User: The target is a putative 4-hydroxy-4-methyl-2-oxoglutarate aldolase: MSQAITLERLAALDTNTVSDALDFLGLPGATYGLCPLWDCPKIVGRASTIQLGPKTDAKPAVHLISPVIDAVVTDDRVLVIAGGADGISCWGDILANAARVKSVRGSVIDGLSRDIEGSESIGYPVYGRGVTMISARNRVIQIDSGKPVQMAGVTVHEDDYVIADRCGAVFVPAARIEEVLDLGERIAKRQDGMVAAVRSGRSVAEVMHDKEFEAINSK

The starting nanobody, numbered sequentially along its chain, is: QVQLVESGGGLVQAGGSLRLSCAASGRNVDSYTLAWFRRAPGKEREFVAAINWGGGKTYYTDSVKGRFTISRDHAKNTVSLQMNSLRPEDTAVYYCAASFGGIRTKEEATSWGQGTRVTVSA

This is the structural model for those sequences.
């Protein structure tokens, strides 16, 4: 299945449905506390992972996150940024503008962002734990990129699938994406049927116990 | 999923200008790459220009570089093709196309408009 079709299928779902599919498969991936930092559009894409950490005197300074942005050559990337420090931003309007030029789809940050009006004004989606004005300069550095990171307790690998919407962020292992999409589409169809039944006047208690809507895993 | 409606086609003299517009609607339309293709009489659809979802990357076939400009208005969900210095060989039906991935060939597009005719007279 082509990458464009896979991403289109993922975008037709939401974080709630994908989270439900992961639960049925016994997989982690749903996070808590990574929320839209402005009225962001939904994003889907493939993770470009970035590990941040505290500044030390022992390492050469690397511009925060900018080498990863400069290296982007496809238009399916979502930056997945771990290791933000309490009270300190690790994203701002200069980075958002650079990422937009490179067609990065958005950023999901286990940390904070500054310059929210800047990101919003160019339509750049930013998901994270919250906002601050306090700069990363002289406080936080990029430790690594392309390696597994921890995002709100979920391990995310380079190229894992990302979906983020108003309920937060969910990550799907790249190797399991087709299985998750197949289940997610069945879950979504079942939910649409249940909603239609309730809207037509059926009792919600009856609809929730109806075997017609029950068997997403049955053959 | 994405509905595409073109407008702005017509008859124009060689050397003239024309602006095509494509209104895009549907779920997640902001996440789609949008493109223009054209079909000259007796030929296959060919790629003209594309602009990615963010508006930061544009692509053009060599024969239109410097003459055509693709642009995107996210607030209105439209993509435009400004066509300057038109030549008779630009005569074609122009189609708007969409995909979540890159679009350089007609096989990569997942949605198509109905087309708008452009005729460039000598």
């Amino acid at each position: 299945m082509s990458q464009a079709i896979t991403l289109e299928r993922l975008a037709a779902l939401d974080t709630n449905t994908v989270s439900d599919a992961l639960d049925f498969l016994g997989l982690p991936g749903a996070t808590y506390g990574l929320c839209p930092l402005w009225d962001c559009p939904k994003i889907v894409g493939r993770a470009s992972t970035i590990q941040l950490g505290p500044k030390t005197d022992a390492k050469p300074a690397v511009h925060l996150i900018s080498p990863v942005i400069d290296a982007v050559v496809t238009d399916d990337r979502v930056l997945v940024i771990a290791g933000g420090a309490d009270g300190i931003s690790c994203w701002g309007d200069i980075l958002a503008n650079a990422a937009r030029v490179k067609s990065v789809r958005g950023s999901v940050i286990d940390g904070l962002s500054r310059d929210i009006e800047g990101s919003e004004s160019i339509g750049y989606p930013v998901y994270g734990r919250g906002v601050t004005m306090i700069s990363a300069r002289n406080r936080v550095i990029q430790i690594d990129s392309g390696k597994p990171v921890q995002m709100a307790g979920v391990t995310v690998h380079e190229d894992d699938y990302v979906i983020a919407d108003r309920c937060g962020a969910v990550f799907v292992p790249a190797a399991r994406i087709e299985e998750v999409l197949d289940l997610g589409e069945r879950i979504a169809k079942r939910q649409d049927g249940m909603v239609a039944a309730v809207r037509s006047g059926r009792s919600v208690a009856e609809v929730m116990h109806d075997k017609e809507f029950e068997a997403i895993n049955s053959k | 999923q994405v509905q595409l409606v073109e407008s702005g086609g017509g008859l124009v003299q060689a050397g003239g200008s024309l602006r095509l517009s494509c209104a895009a609607s549907g779920r997640n339309v902001d996440s789609y790459t949008l493109a223009w293709f054209r079909r000259a009489p007796g030929k296959e659809r060919e790629f003209v220009a594309a602009i990615n979802w963010g508006g930061g990357k544009t692509y053009y076939t060599d024969s239109v570089k410097g003459r055509f400009t693709i642009s995107r208005d996210h607030a209105k969900n439209t993509v435009s093709l400004q066509m300057n210095s038109l030549r008779p060989e630009d005569t074609a039906v122009y189609y708007c196309a969409a995909s979540f991935g890159g679009i350089r060939t007609k096989e990569e597009a997942t949605s198509w408009g109905q087309g708008t005719r452009v005729t460039v007279s000598a």

All structures and binding changes here are computed predictions, not measurements. What does S31V in the nanobody's CDR1 do?

Expert: S31V is predicted to weaken binding. It trades a small hydroxyl side chain for a branched hydrophobic one, but neither version docks reliably, so contacts cannot explain the loss. The starting sequence remains the baseline.

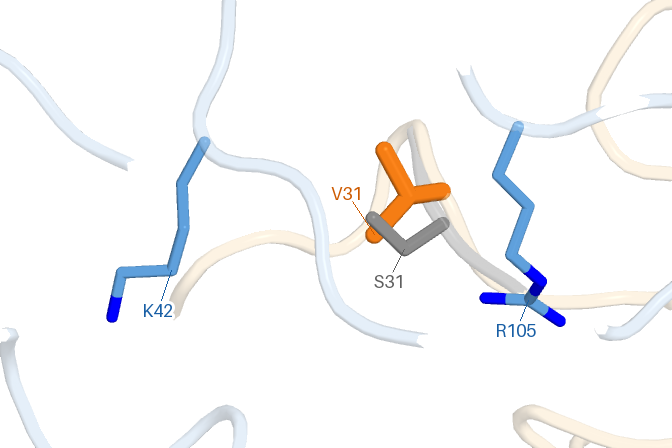
S31V is shown with target Lys42 and Arg105, with the old side chain in gray, the new one in orange and target residues in blue. Throughout, dashed lines are the polar contacts of just the one model drawn; a bond that most other predictions lack is treated as absent in the text.

User: What about R27L, also in CDR1?

Expert: R27L is predicted to be deleterious and is set aside. Leucine removes a positive charge and the side chain's ability to donate hydrogen bonds. The nanobody's placement stays uncertain, so no particular contact can be blamed.

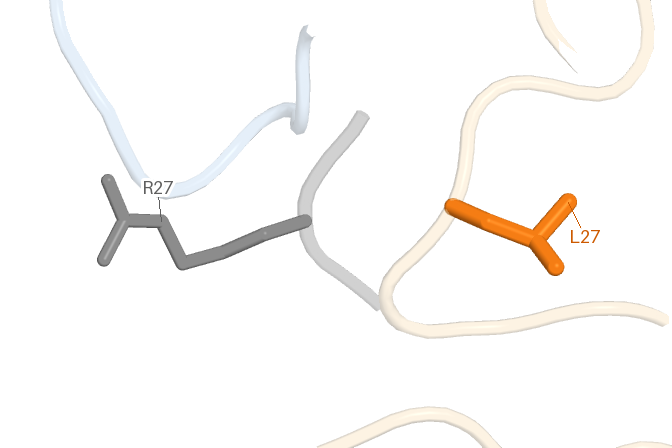
R27L is shown with the old binder laid onto the new pose and no target residue close enough to draw.

User: And S31D?

Expert: S31D is computed to be unfavorable, again without a dependable pose to explain why. Serine outranks both the acidic and the hydrophobic replacement, and it stays.

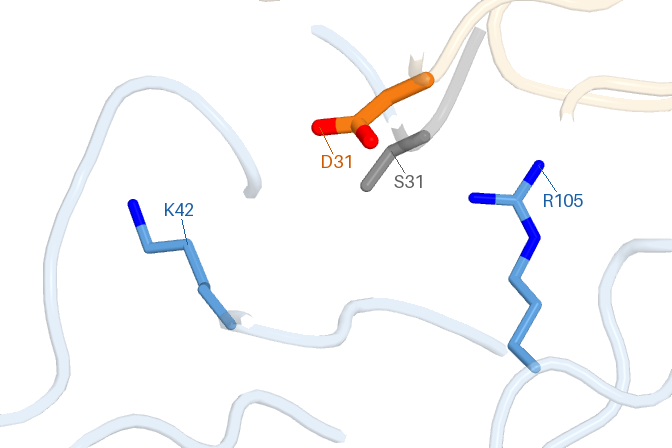
S31D is shown with target Lys42 and Arg105.

User: What happens with F100G in CDR3?

Expert: The modelled interface deteriorates with F100G. Glycine removes an aromatic ring and may loosen the loop, though the docking is too uncertain to say whether either matters. The baseline keeps Phe100.

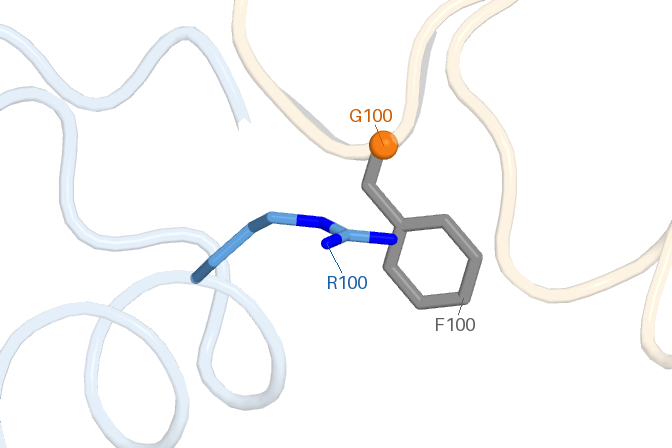
F100G is shown with target Arg100, with the old binder laid onto the new pose.

User: How does S99R, next door, fare?

Expert: S99R is predicted to diminish binding, so it is dropped. A long, charged side chain replaces a small one near the base of CDR3, but no trustworthy contacts are available for either.

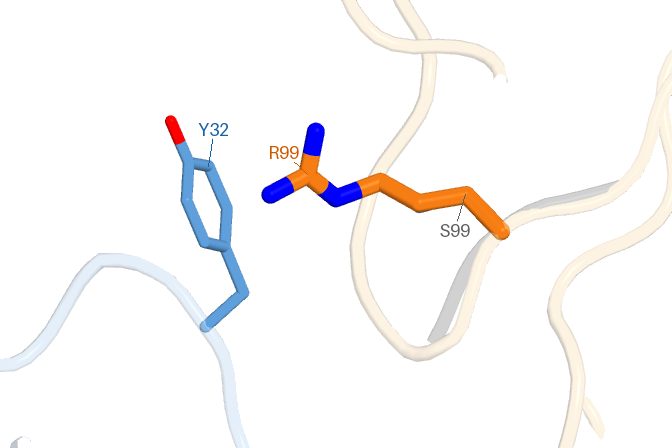
S99R is shown with the target's Tyr32, with the old binder superimposed on the new pose.

User: What does T33S in CDR1 do?

Expert: T33S is predicted to strengthen binding. With threonine the nanobody has no settled placement, whereas the mutant docks with Ser33 hydrogen bonded to target Asp75, a loop residue. Serine keeps the hydroxyl and sheds a methyl group, which may ease its approach to the carboxylate. This mutant becomes the baseline.

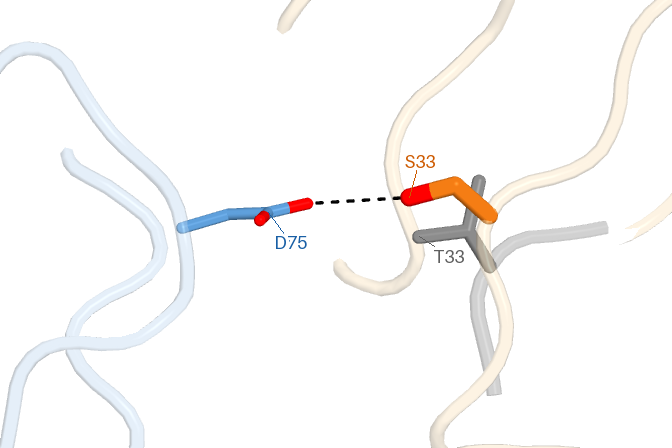
T33S is shown with target Asp75.

User: And E108K in CDR3?

Expert: E108K is predicted to be deleterious. The nanobody's Glu108 only grazes target Ala4, yet with lysine the pose becomes uncertain. So slight a contact does not explain the loss, although the charge reversal might disturb CDR3. Glu108 stays.

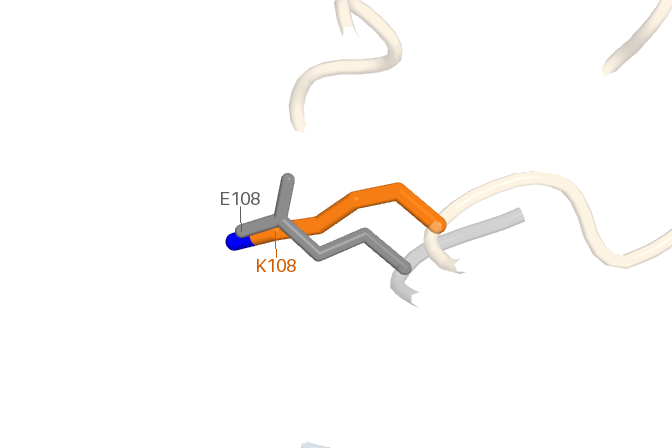
E108K is shown with no target residue near enough to draw.

User: What about G54N in CDR2?

Expert: G54N is predicted to boost binding greatly. Glycine makes no consistent contact, while Asn54 hydrogen bonds to the backbone of target Arg100 and to target Ser103, also resting against that serine. Its amide can both donate and accept hydrogen bonds, which probably suits this spot where a helix gives way to a loop. The nanobody's Trp53 loses its contact with target Val104, apparently an affordable cost. G54N joins the baseline.

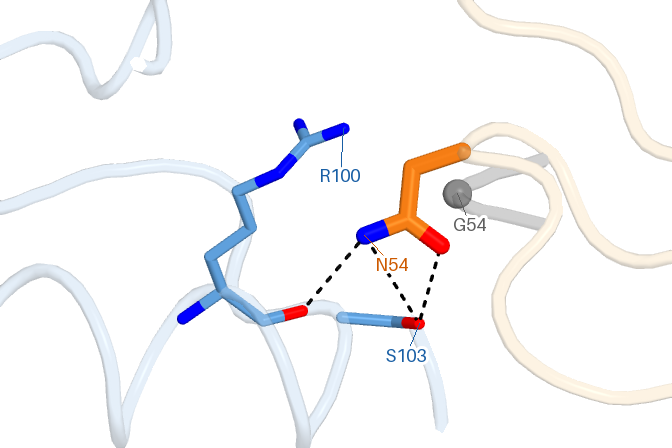
G54N is shown with target Arg100 and Ser103.

User: How does G102A in CDR3 compare?

Expert: G102A is predicted to be neutral. Glycine and alanine both just brush target Asp75, so the added methyl seems to find nothing useful to do. The baseline retains Gly102.

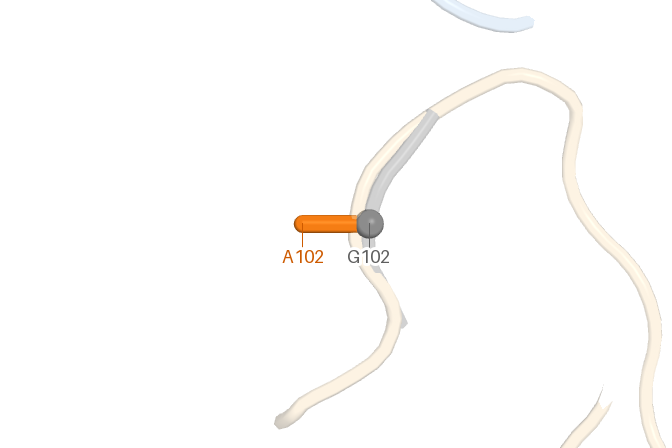
G102A is shown with no target residue within drawing distance.

User: What does S33D do?

Expert: With S33D, the modelled interface deteriorates. Ser33 hydrogen bonds to target Asp75, whereas aspartate puts a second negative charge beside it. Asp33 does form a salt bridge with target Arg105, but the repulsion and the lost hydrogen bond likely outweigh it. Serine is kept.

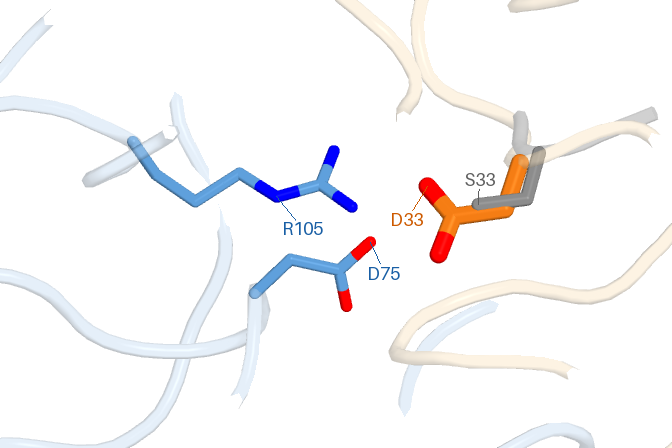
S33D is shown with target Asp75 and Arg105.

User: And G56V in CDR2?

Expert: G56V is computed to be favorable. Glycine has no lasting contact here, while valine sits against target Val101, a natural hydrophobic partner. Target Asp75 also changes partners, gaining a salt bridge with the nanobody's Lys57 and losing its hydrogen bond with Ser33. Both the packing and the charge pair may contribute. G56V is carried forward.

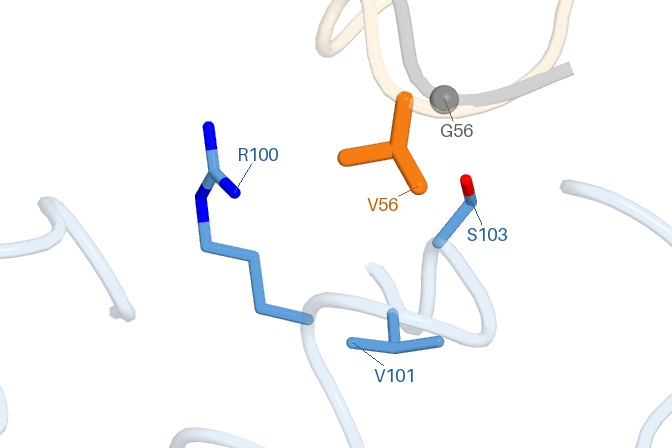
G56V is shown with target Arg100, Val101 and Ser103.

User: What happens with F100Y?

Expert: F100Y is predicted to leave binding about the same. Either ring lies against Ala4, Leu7, Glu8 and Ala11 on the target's N-terminal helix, and either backbone hydrogen bonds to target Arg105. Tyrosine also leans on Arg105, with no clear benefit, suggesting that the shared ring does the work. Phe100 remains.

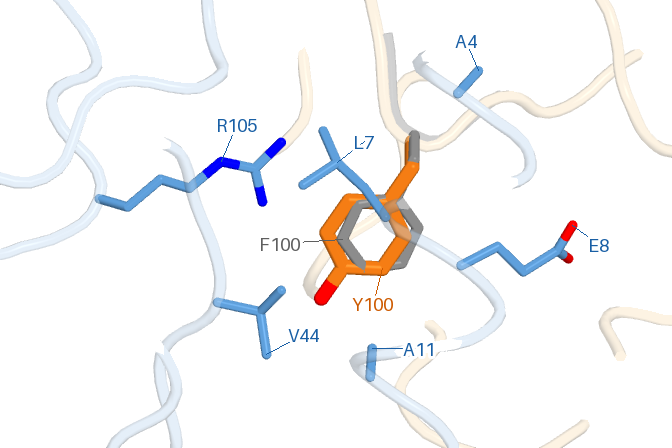
F100Y is shown with target Ala4, Leu7, Glu8, Ala11, Val44 and Arg105.

User: What about W53F in CDR2 together with G101L in CDR3?

Expert: Together, W53F and G101L are predicted to be beneficial. Phe53 keeps tryptophan's packing against target Asp75, Ser103 and Arg105 but, lacking the ring NH, loses the hydrogen bond to the Ser103 backbone. Where Gly101 scarcely reaches target Ala4, Leu101 nestles against target Gln3, Ala4, Leu7 and Asp76. Elsewhere, the nanobody's Phe100 gains contact with target Arg105, and its Thr110 hydrogen bonds to target Glu8.

Leucine's added packing is a plausible contributor, but neither mutation appears alone, so their effects cannot be separated. Both enter the baseline.

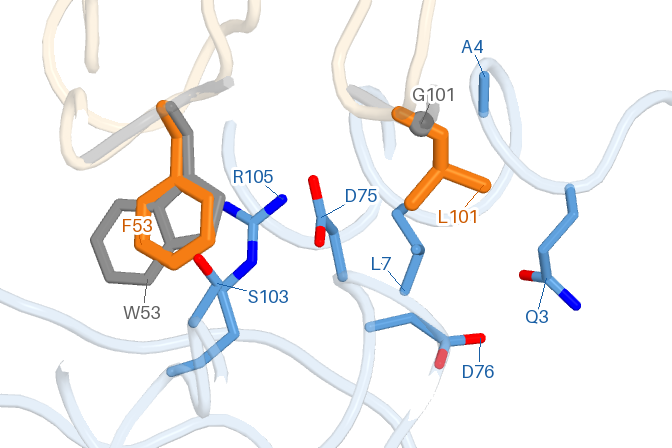
W53F and G101L are shown with target Gln3, Ala4, Leu7, Asp75, Asp76, Ser103 and Arg105.

User: How does L101Y fare?

Expert: L101Y is predicted to weaken binding. Tyrosine still meets target Gln3, Ala4 and Asp76, but exchanges Leu7 for Thr74. The nanobody's Lys57 gains contact with target Lys102, while its Asn52 loses a hydrogen bond to target Asp75 and its Phe100 stops packing against target Arg105. The larger, more polar ring may fit the helix less well and shift its neighbors. Leu101 stays.

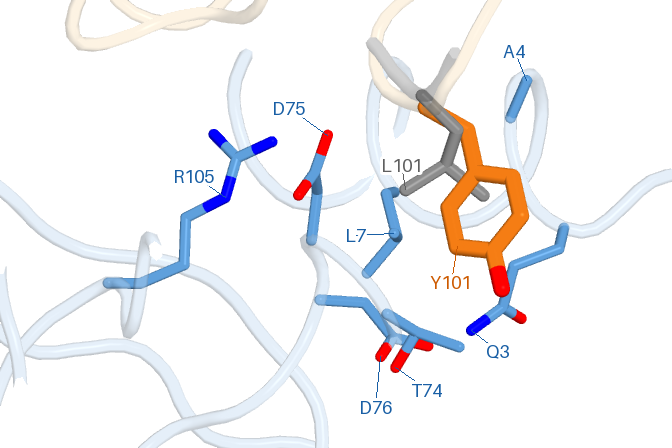
L101Y is shown with target Gln3, Ala4, Leu7, Thr74, Asp75, Asp76 and Arg105.

User: Which design ranks highest overall?

Expert: The mutant carrying T33S, W53F, G54N, G56V and G101L ranks highest, with a confidently modelled interface and far better predicted binding than the start. Its sequence is: QVQLVESGGGLVQAGGSLRLSCAASGRNVDSYSLAWFRRAPGKEREFVAAINFNGVKTYYTDSVKGRFTISRDHAKNTVSLQMNSLRPEDTAVYYCAASFLGIRTKEEATSWGQGTRVTVSA

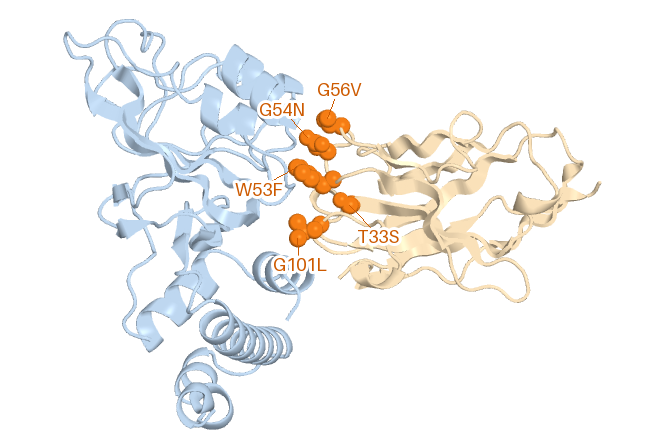
The whole final complex is shown with the target in pale blue, the binder in pale orange and the side chains that differ from the start as orange spheres.

User: What does this target want from a binder?

Expert: The predictions favor hydrophobic CDR3 side chains against the target's N-terminal helix: an aromatic ring at position 100, where phenylalanine and tyrosine do about equally well, and leucine rather than tyrosine at 101. Hydrogen bonds flank this patch. The nanobody's Tyr32 and Thr110 reach target Glu8, while its Arg27 and Asn28 reach the backbones of target Ala12 and Ala11, respectively.

In CDR2, they favor a mix of polar contacts and packing. Asparagine at 54, bonding to target Ser103 and the Arg100 backbone, gives the largest predicted gain, and valine at 56 covers target Arg100 and Val101. Target Asp75 is met by a hydrogen bond from the nanobody's Asn52, an aromatic ring at 53 and a positive charge at 57. Nearby position 33 does best with small, neutral serine, even though its hydrogen bond does not persist in the final design.

The predictions argue against placing an acid at nanobody position 33, beside target Asp75. With less structural explanation, they also disfavor leucine at 27, valine or aspartate at 31, arginine at 99, glycine at 100 and lysine at 108.